The target was a bacterial CAP domain-containing protein. Its site lay mainly on two helices that mix hydrophobic side chains with polar and acidic ones.

Target sequence: MAQQTHDLINVYRLSQELPALTFNNDVANVALEHSRNMAAGRVPFSHDGFDQRMSTLAKKIKFNTAAENVAFNQGYQDPAAIAVEGWLMSTGHLANITSDFDVTGIGVATNEKKGYYFTQIFVKTN

The starting design was an 84-residue minibinder: MPFEDVPLEFKFNPKMSEKDREKIKELTRKLVRLMLELGYSEETIRRFLREIEEKAMSEKEGPYFVIIIARRYLSIEELLEMFR

Backbone model:
């Protein structure tokens, strides 16, 4: 599901004449841990812990700036399309998607109730 | 009208900007051209166009919904390749 979400984000960026983002597994693993924490109820549906996630990521890759989008949905046939649509309809989330970043990672986790939590982290490495 | 070089005549929400309207038309034309190249039926292409117009009339902003609707008709790989 994370790859599908990533590809939809890049379809949108390319349609707006922006460069595609490169998927990075270290970024994706940090994003996935946040999605898992939200899905398990260990943290609220929020950006709580963003600075710590960036500190963790900084041990693995060098970057200048970062941003984060989160989404939740339940009961949809295509949870990735719903998440991307929701981000594109929101000014703040859309700003992250269309900003001058070059690397991204997406993590998706589900809970017992088939709720899907999405985290996308964007970074600029150059 | 046939689907070759057809000017798209969509009804738009009156509040939608001219910039967004033109981007919606541009993307929709590219997508219809791809569907024709892939051998999609006229019925399928007309259904796609109706969905685009329905969103264009209901939304104050685009072009995001064009890509979301197109995903129902085209694979992600086809969409990625079209815009590369």
């Amino acid at each position: 599901m994370a790859q599908q979400t990533h590809d939809l984000i890049n379809v949108y960026r390319l349609s707006q004449e922006l460069p595609a983002l490169t998927f990075n597994n270290d970024v994706a693993n940090v994003a996935l841990e946040h999605s898992r924490n939200m899905a398990a109820g260990r943290v609220p549906f929020s950006h709580d812990g963003f600075d710590q996630r960036m500190s963790t990521l900084a041990k693995k890759i060098k970057f200048n700036t970062a941003a984060e989008n989160v989404a939740f949905n339940q009961g949809y046939q295509d949870p990735a399309a719903i998440a991307v649509e929701g981000w594109l309809m929101s000014t703040g989330h859309l700003a992250n998607i269309t900003s001058d970043f070059d690397v991204t990672g997406i993590g998706v986790a589900t809970n017992e109730k088939k709720g899907y939590y999405f985290t996308q982290i964007f970074v600029k490495t150059n | 009208m046939p689907f070759e070089d057809v000017p798209l005549e969509f009804k738009f929400n009156p509040k939608m900007s001219e910039k967004d309207r033109e981007k919606i038309k541009e993307l929709t034309r590219k997508l219809v051209r791809l569907m024709l190249e892939l051998g999609y039926s006229e019925e399928t292409i007309r259904r796609f166009l109706r969905e685009i117009e329905e969103k264009a009339m209901s939304e104050k902003e685009g072009p995001y919904f064009v890509i979301i609707i197109a995903r129902r008709y085209l694979s992600i790989e086809e969409l990625l390749e079209m815009f590369r």

All structures and binding effects here were computed, not measured in a laboratory. Each round edited the parent, meaning the best binder design up to that point.

## Round 1: R71Y

Taken alone, R71Y was predicted to tighten binding. In binder helix 4, Arg71 had only grazed target Gln4. Tyrosine hydrogen-bonded to it and packed against target Leu8 and Ala81, while binder Tyr64 gained contact with target Tyr12. A ring tipped with a hydroxyl probably suited this partly hydrophobic, partly polar patch. The edit was kept.

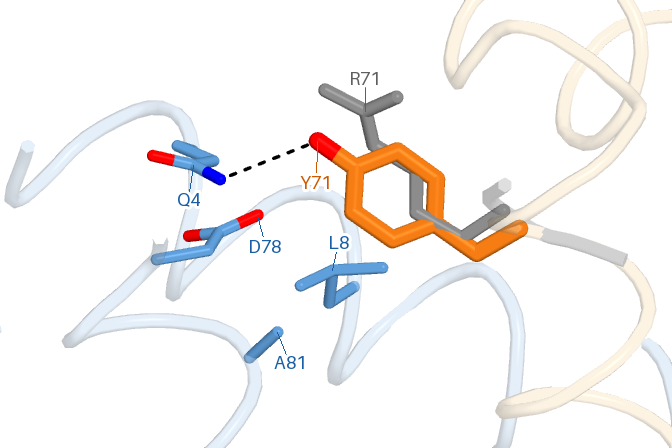
R71Y, with the old side chain gray, the new one orange, and target Gln4, Leu8, Asp78 and Ala81 blue. The close-ups each come from a single predicted structure, whose polar contacts are dashed; only those that persist from model to model count as bonds in the text.

## Round 2: L27K

L27K made modelled binding much weaker. Leu27, in binder helix 2, had rested against target Ser15. Lysine kept that contact and added a hydrogen bond to the serine's backbone, which perhaps could not repay the cost of partly burying a charge.

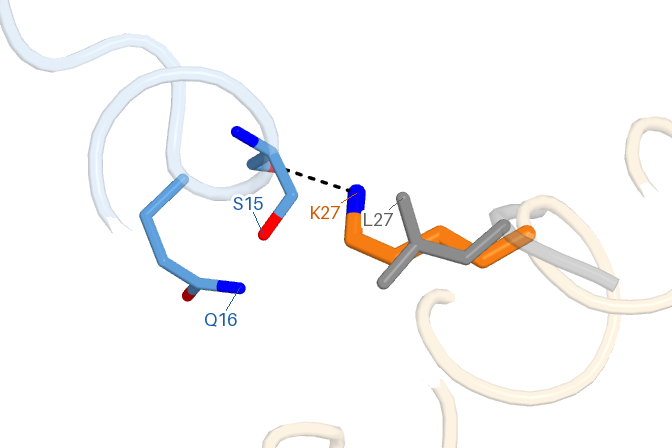
L27K beside target Ser15 and Gln16.

## Round 3: K23T

With K23T, binding was expected to be comparable to the parent's. Binder Lys23 had hydrogen-bonded to the target's Ser15 backbone and lain against its Gln16. The shorter threonine only brushed Gln16, and binder Leu27 left Ser15. These contacts seemed dispensable here, but the edit was not adopted.

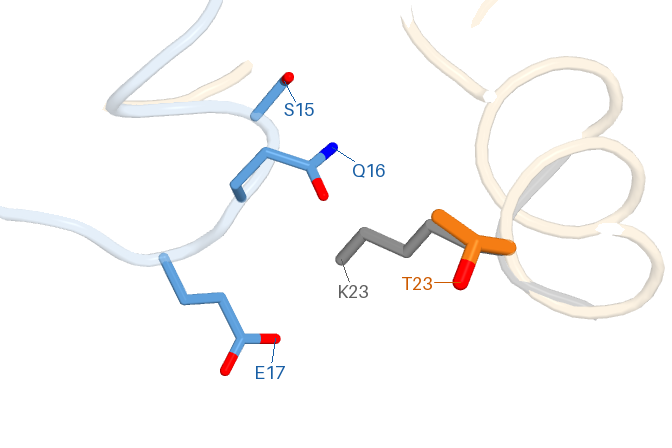
K23T near target Ser15, Gln16 and Glu17.

## Round 4: L27F

On its own, the L27F variant was predicted to bind less tightly than the parent. Phenylalanine still met target Ser15, but binder Ile67 no longer did, although binder Tyr71 gained packing against target Gln4. The larger ring may have crowded its neighbours.

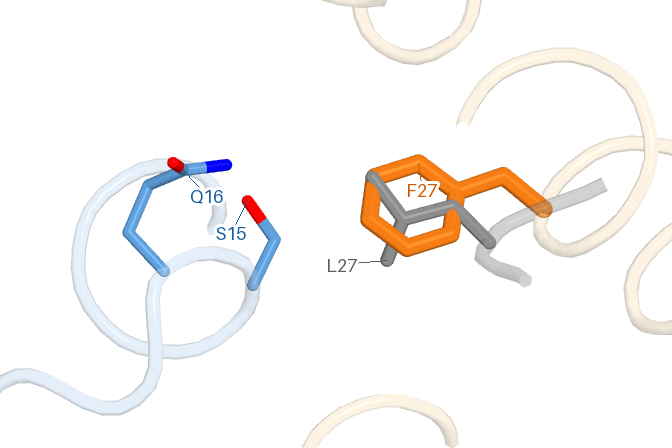
L27F beside target Ser15 and Gln16.

## Round 5: L80A

L80A weakened computed binding greatly. Leu80, in binder helix 5, had covered target Asp7, Asn10 and Val11, whereas alanine scarcely reached target Val11 and Leu14. Binder Leu27 and Tyr64 also lost contacts. A new salt bridge from binder Lys55 to target Glu85 apparently did not make up for the missing packing.

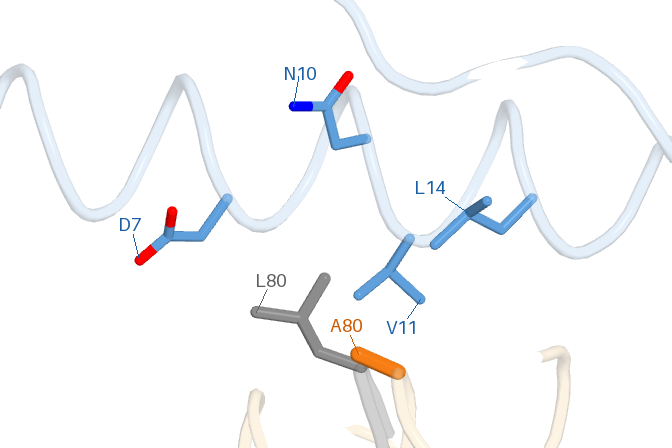
L80A with target Asp7, Asn10, Val11 and Leu14.

## Round 6: L80V

With L80V, binding was expected to be poorer. Valine retained only a faint touch on target Val11, and binder Ile76 came away from target Gln4. Position 80 seemed to need leucine's reach as well as its hydrophobicity.

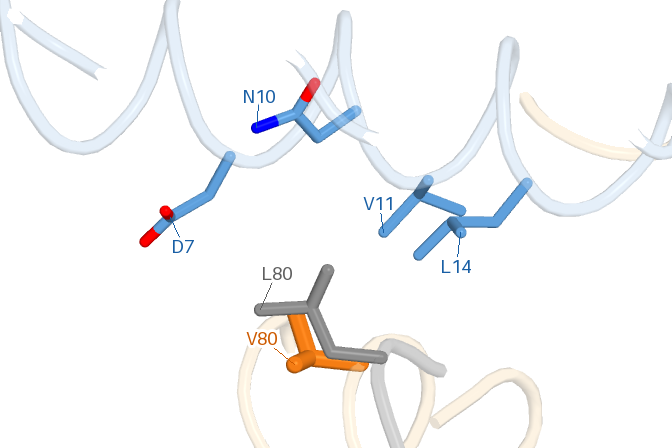
L80V with target Asp7, Asn10, Val11 and Leu14.

## Round 7: E26L

By itself, the E26L variant was predicted to bind about as tightly as the parent. Binder Glu26 had sat near target Glu17, another negative charge, while leucine made no lasting target contact. Any repulsion relieved was probably small, and the parent was retained.

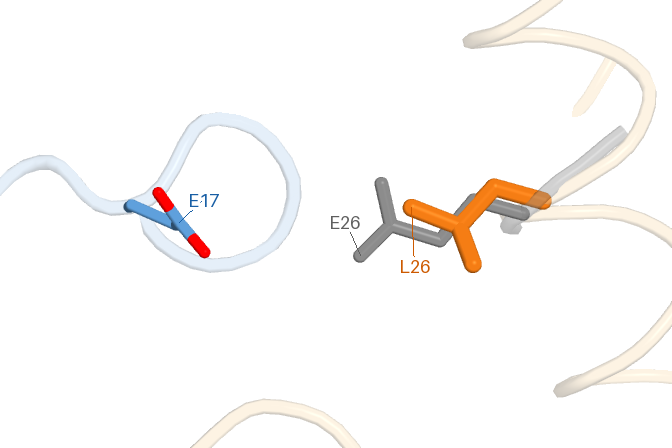
E26L near target Glu17.

## Round 8: L79I

L79I made modelled binding far weaker. Both isomers contacted target Val11, but with isoleucine, binder Leu80 lost target Asp7 and Asn10, and binder Phe83 lost target Val11. Branching closer to the backbone may have disturbed how helix 5 sat.

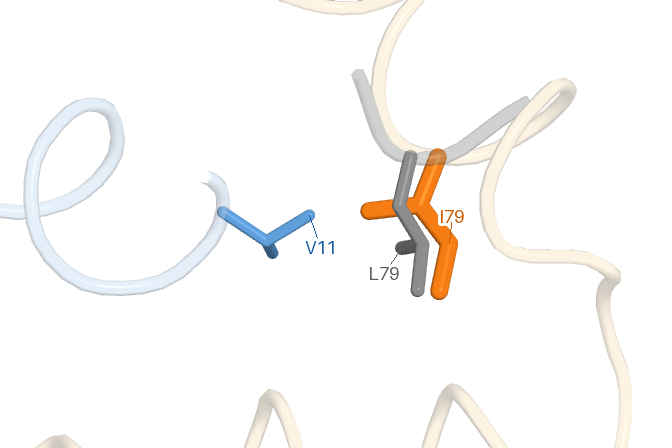
L79I against target Val11.

## Round 9: I68M

With I68M, binding was expected to improve. In binder helix 4, Ile68 had packed only against target Glu85; methionine also reached target Ala81 and Leu88. Its longer, flexible chain probably followed the surface better, even though binder Tyr64 lost target Tyr12. The edit joined R71Y in the parent.

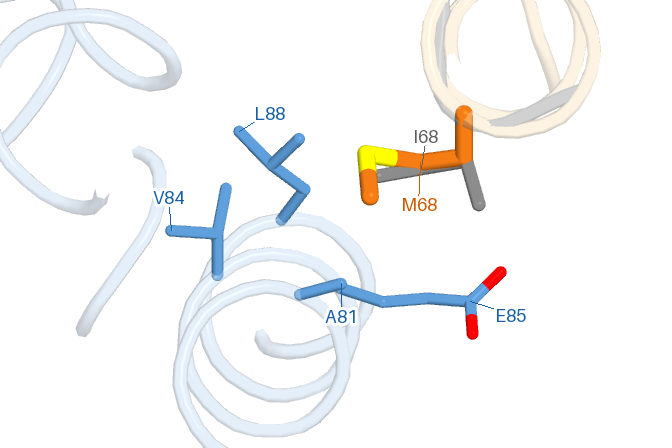
I68M with target Ala81, Val84, Glu85 and Leu88.

## Round 10: P63H/M68V/L79I/L80W

Taken together, P63H/M68V/L79I/L80W was predicted to loosen binding greatly. Binder His63 lost proline's glancing contacts, Val68 only skimmed target Ala81, and Ile79 hardly met target Val11. Binder Trp80 traded target Asp7 for Leu14. The binder shifted, and its Lys23 lost a hydrogen bond and a salt bridge. L79I had already fared badly alone, but the loss could not be divided among these edits.

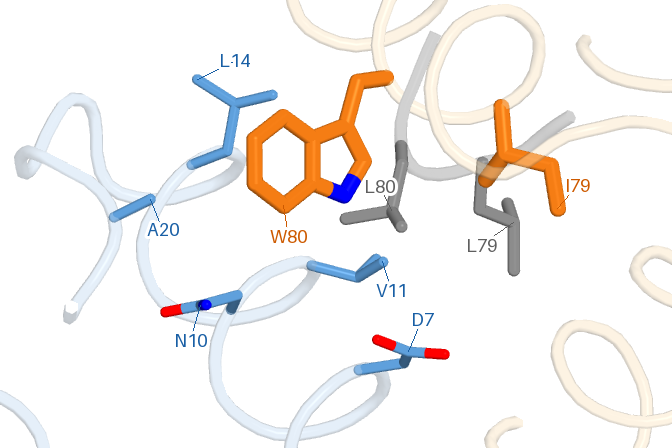
L79I/L80W with target Asp7, Asn10, Val11 and Leu14.

## Round 11: P2S/F3L/T44S/E61S

P2S/F3L/T44S/E61S made computed binding stronger. These binder positions, in loops and helices 1 and 3, had no persistent target contact before or after, and binder Lys23 lost its salt bridge to target Glu17. The contacts did not explain the gain, and no single edit could be credited. All four were carried forward.

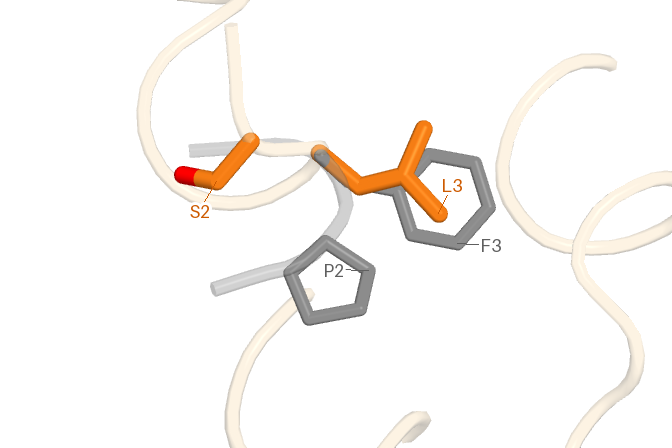
P2S/F3L, with no target residue near enough to draw.

## Round 12: L3F/S61E/M68I/Y71R

With L3F/S61E/M68I/Y71R, binding was expected to be far poorer. The variant could not be placed reliably on the target, so its contacts were unknown. All four edits restored starting residues. Losing binder Met68 and Tyr71, which together spanned both target helices, plausibly contributed, though their effects were not isolated here.

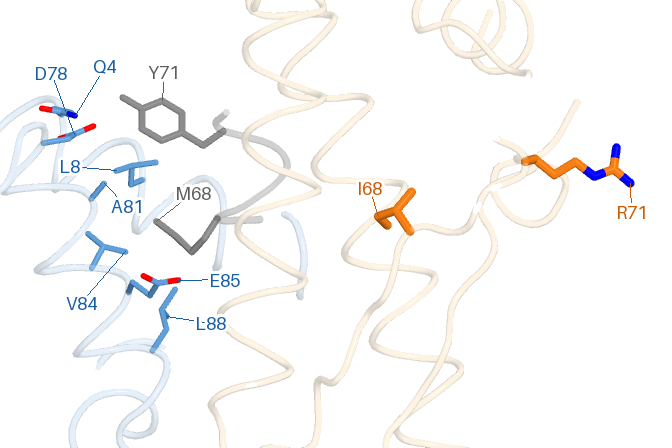
M68I/Y71R overlaid on the parent's pose, near target Gln4, Leu8, Ala81 and Glu85.

## Round 13: L27A/P63A/I67W/F83L

As a set, L27A/P63A/I67W/F83L gave a variant predicted to bind much less tightly. Binder Ala27 and Ala63 made no sustained target contact, and binder Lys23 let go of target Ser15 and Gln16. Binder Trp67 and Leu83 kept their predecessors' partners, with Trp67 adding a hydrogen bond to target Ser15. Crowding by tryptophan or thinner packing from the smaller residues could each have contributed.

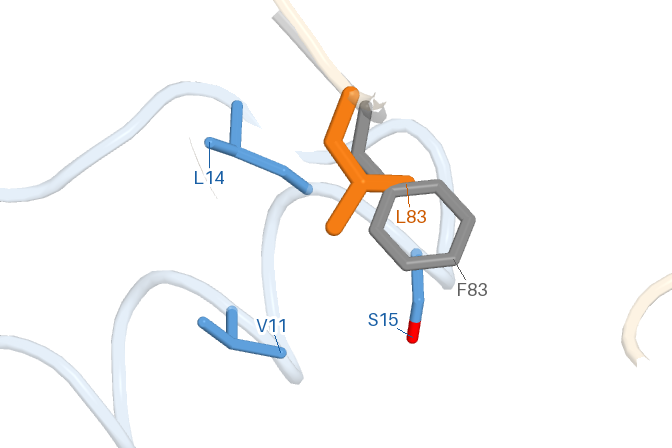
F83L against target Val11, Leu14 and Ser15.

## Round 14: Y64E

Y64E weakened modelled binding sharply. Tyr64, in binder helix 4, had lain across target Glu85, Leu88 and Met89; glutamate met target Tyr12 and Leu88. Binder Ile67 gained target Tyr12, while binder Leu27 lost target Ser15. The edit probably gave up hydrophobic cover while putting a negative charge near Glu85.

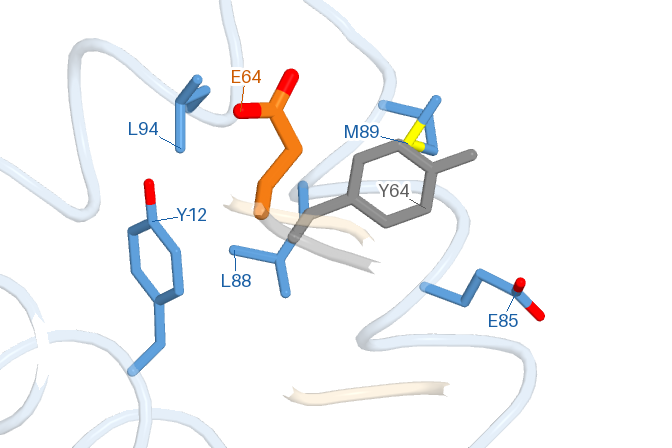
Y64E with target Tyr12, Glu85, Leu88 and Met89.

## Round 15: L27I

With L27I, poorer binding was expected. Leucine's packing against target Ser15 gave way to light touches on Ser15 and Gln16, and binder Lys23 lost its hold on both. Since the isomers are similarly hydrophobic, shape was the likely cause.

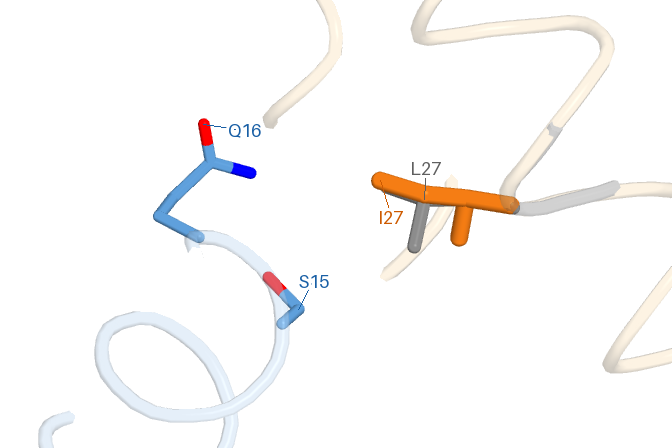
L27I beside target Ser15 and Gln16.

## Round 16: K23Y

Taken alone, the K23Y variant was predicted to bind far less tightly. Tyrosine preserved lysine's contacts and added a hydrogen bond to target Gln16. Elsewhere, binder Tyr64 lost target Glu85, and binder Glu26 moved away from target Glu17. The local contacts did not explain the drop; since threonine had been tolerated, the ring's bulk may have mattered.

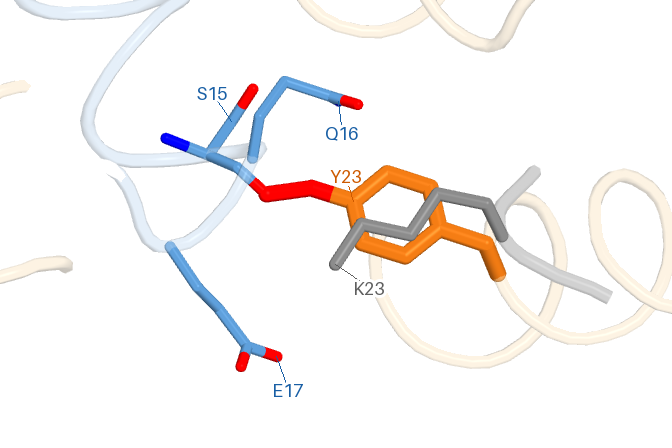
K23Y near target Ser15, Gln16 and Glu17.

## Round 17: L80S

L80S made computed binding much weaker. Serine gave up target Asp7 and Asn10 and only grazed Val11, while binder Lys23, Leu27 and Ile67 each lost a contact. As with alanine and valine, a short side chain apparently left this patch uncovered.

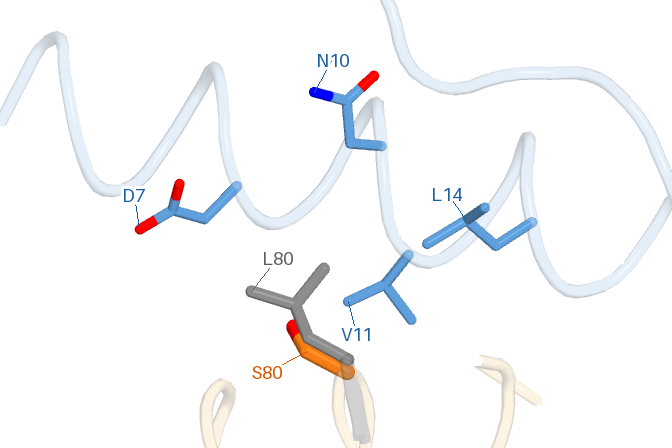
L80S with target Asp7, Asn10, Val11 and Leu14.

## Round 18: Y64H

With Y64H, binding was expected to be poorer. Histidine held target Leu88 and Met89 but not Glu85. Binder Pro63 gained target Gln16, while binder Lys23 lost target Ser15 and Gln16. The smaller, more polar ring seemed to replace only part of tyrosine's packing.

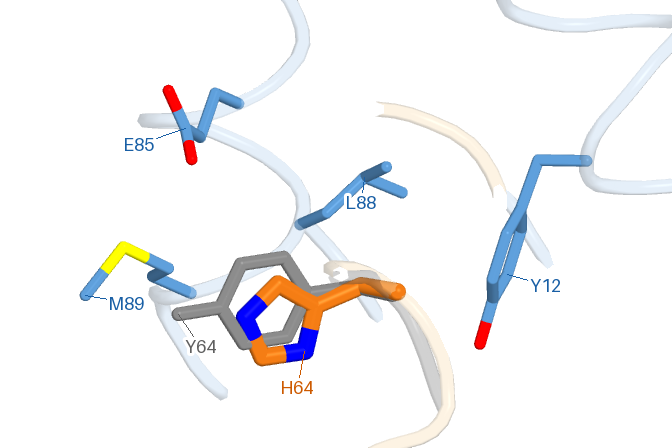
Y64H with target Tyr12, Glu85, Leu88 and Met89.

## Final design

The best design came from round 11 and carried P2S/F3L/T44S/E61S/I68M/R71Y. It was predicted to bind far better than the start, with a confidently modelled interface.

Final sequence: MSLEDVPLEFKFNPKMSEKDREKIKELTRKLVRLMLELGYSEESIRRFLREIEEKAMSEKSGPYFVIMIAYRYLSIEELLEMFR

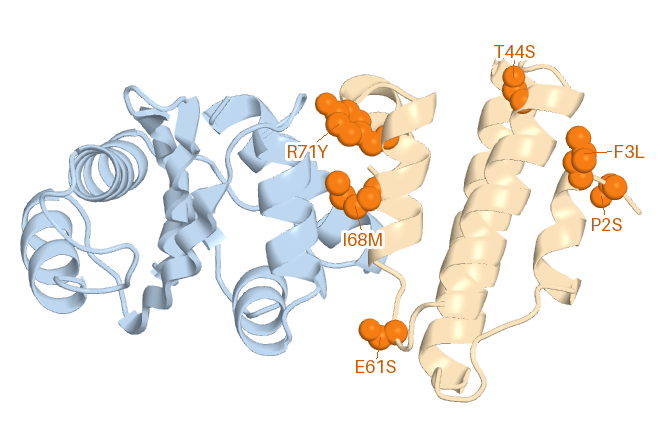
The final complex, with the target pale blue, the binder pale orange and side chains changed from the start as orange spheres.

## What the target wants

The predictions favored close packing by binder helices 4 and 5. On helix 4, they preferred a large aromatic Tyr64 over target Leu88 and Met89, a flexible Met68 along target Ala81 and Glu85, and a Tyr71 that both covered target Leu8 and hydrogen-bonded to target Gln4. Around target Val11, they favored leucines at binder positions 79 and 80. Binder Ile67, Ile76 and Phe83 completed that hydrophobic face but were never edited alone. On helix 2, Leu27 suited target Ser15 best, while K23T and E26L were tolerated.

The predictions disfavored short side chains at binder position 80, isoleucine at 27 or 79, lysine at 27, glutamate or histidine at 64, and the aromatic rings tried at 23 and 27. An added hydrogen bond did not reliably improve predicted binding, and side-chain fit appeared to matter more.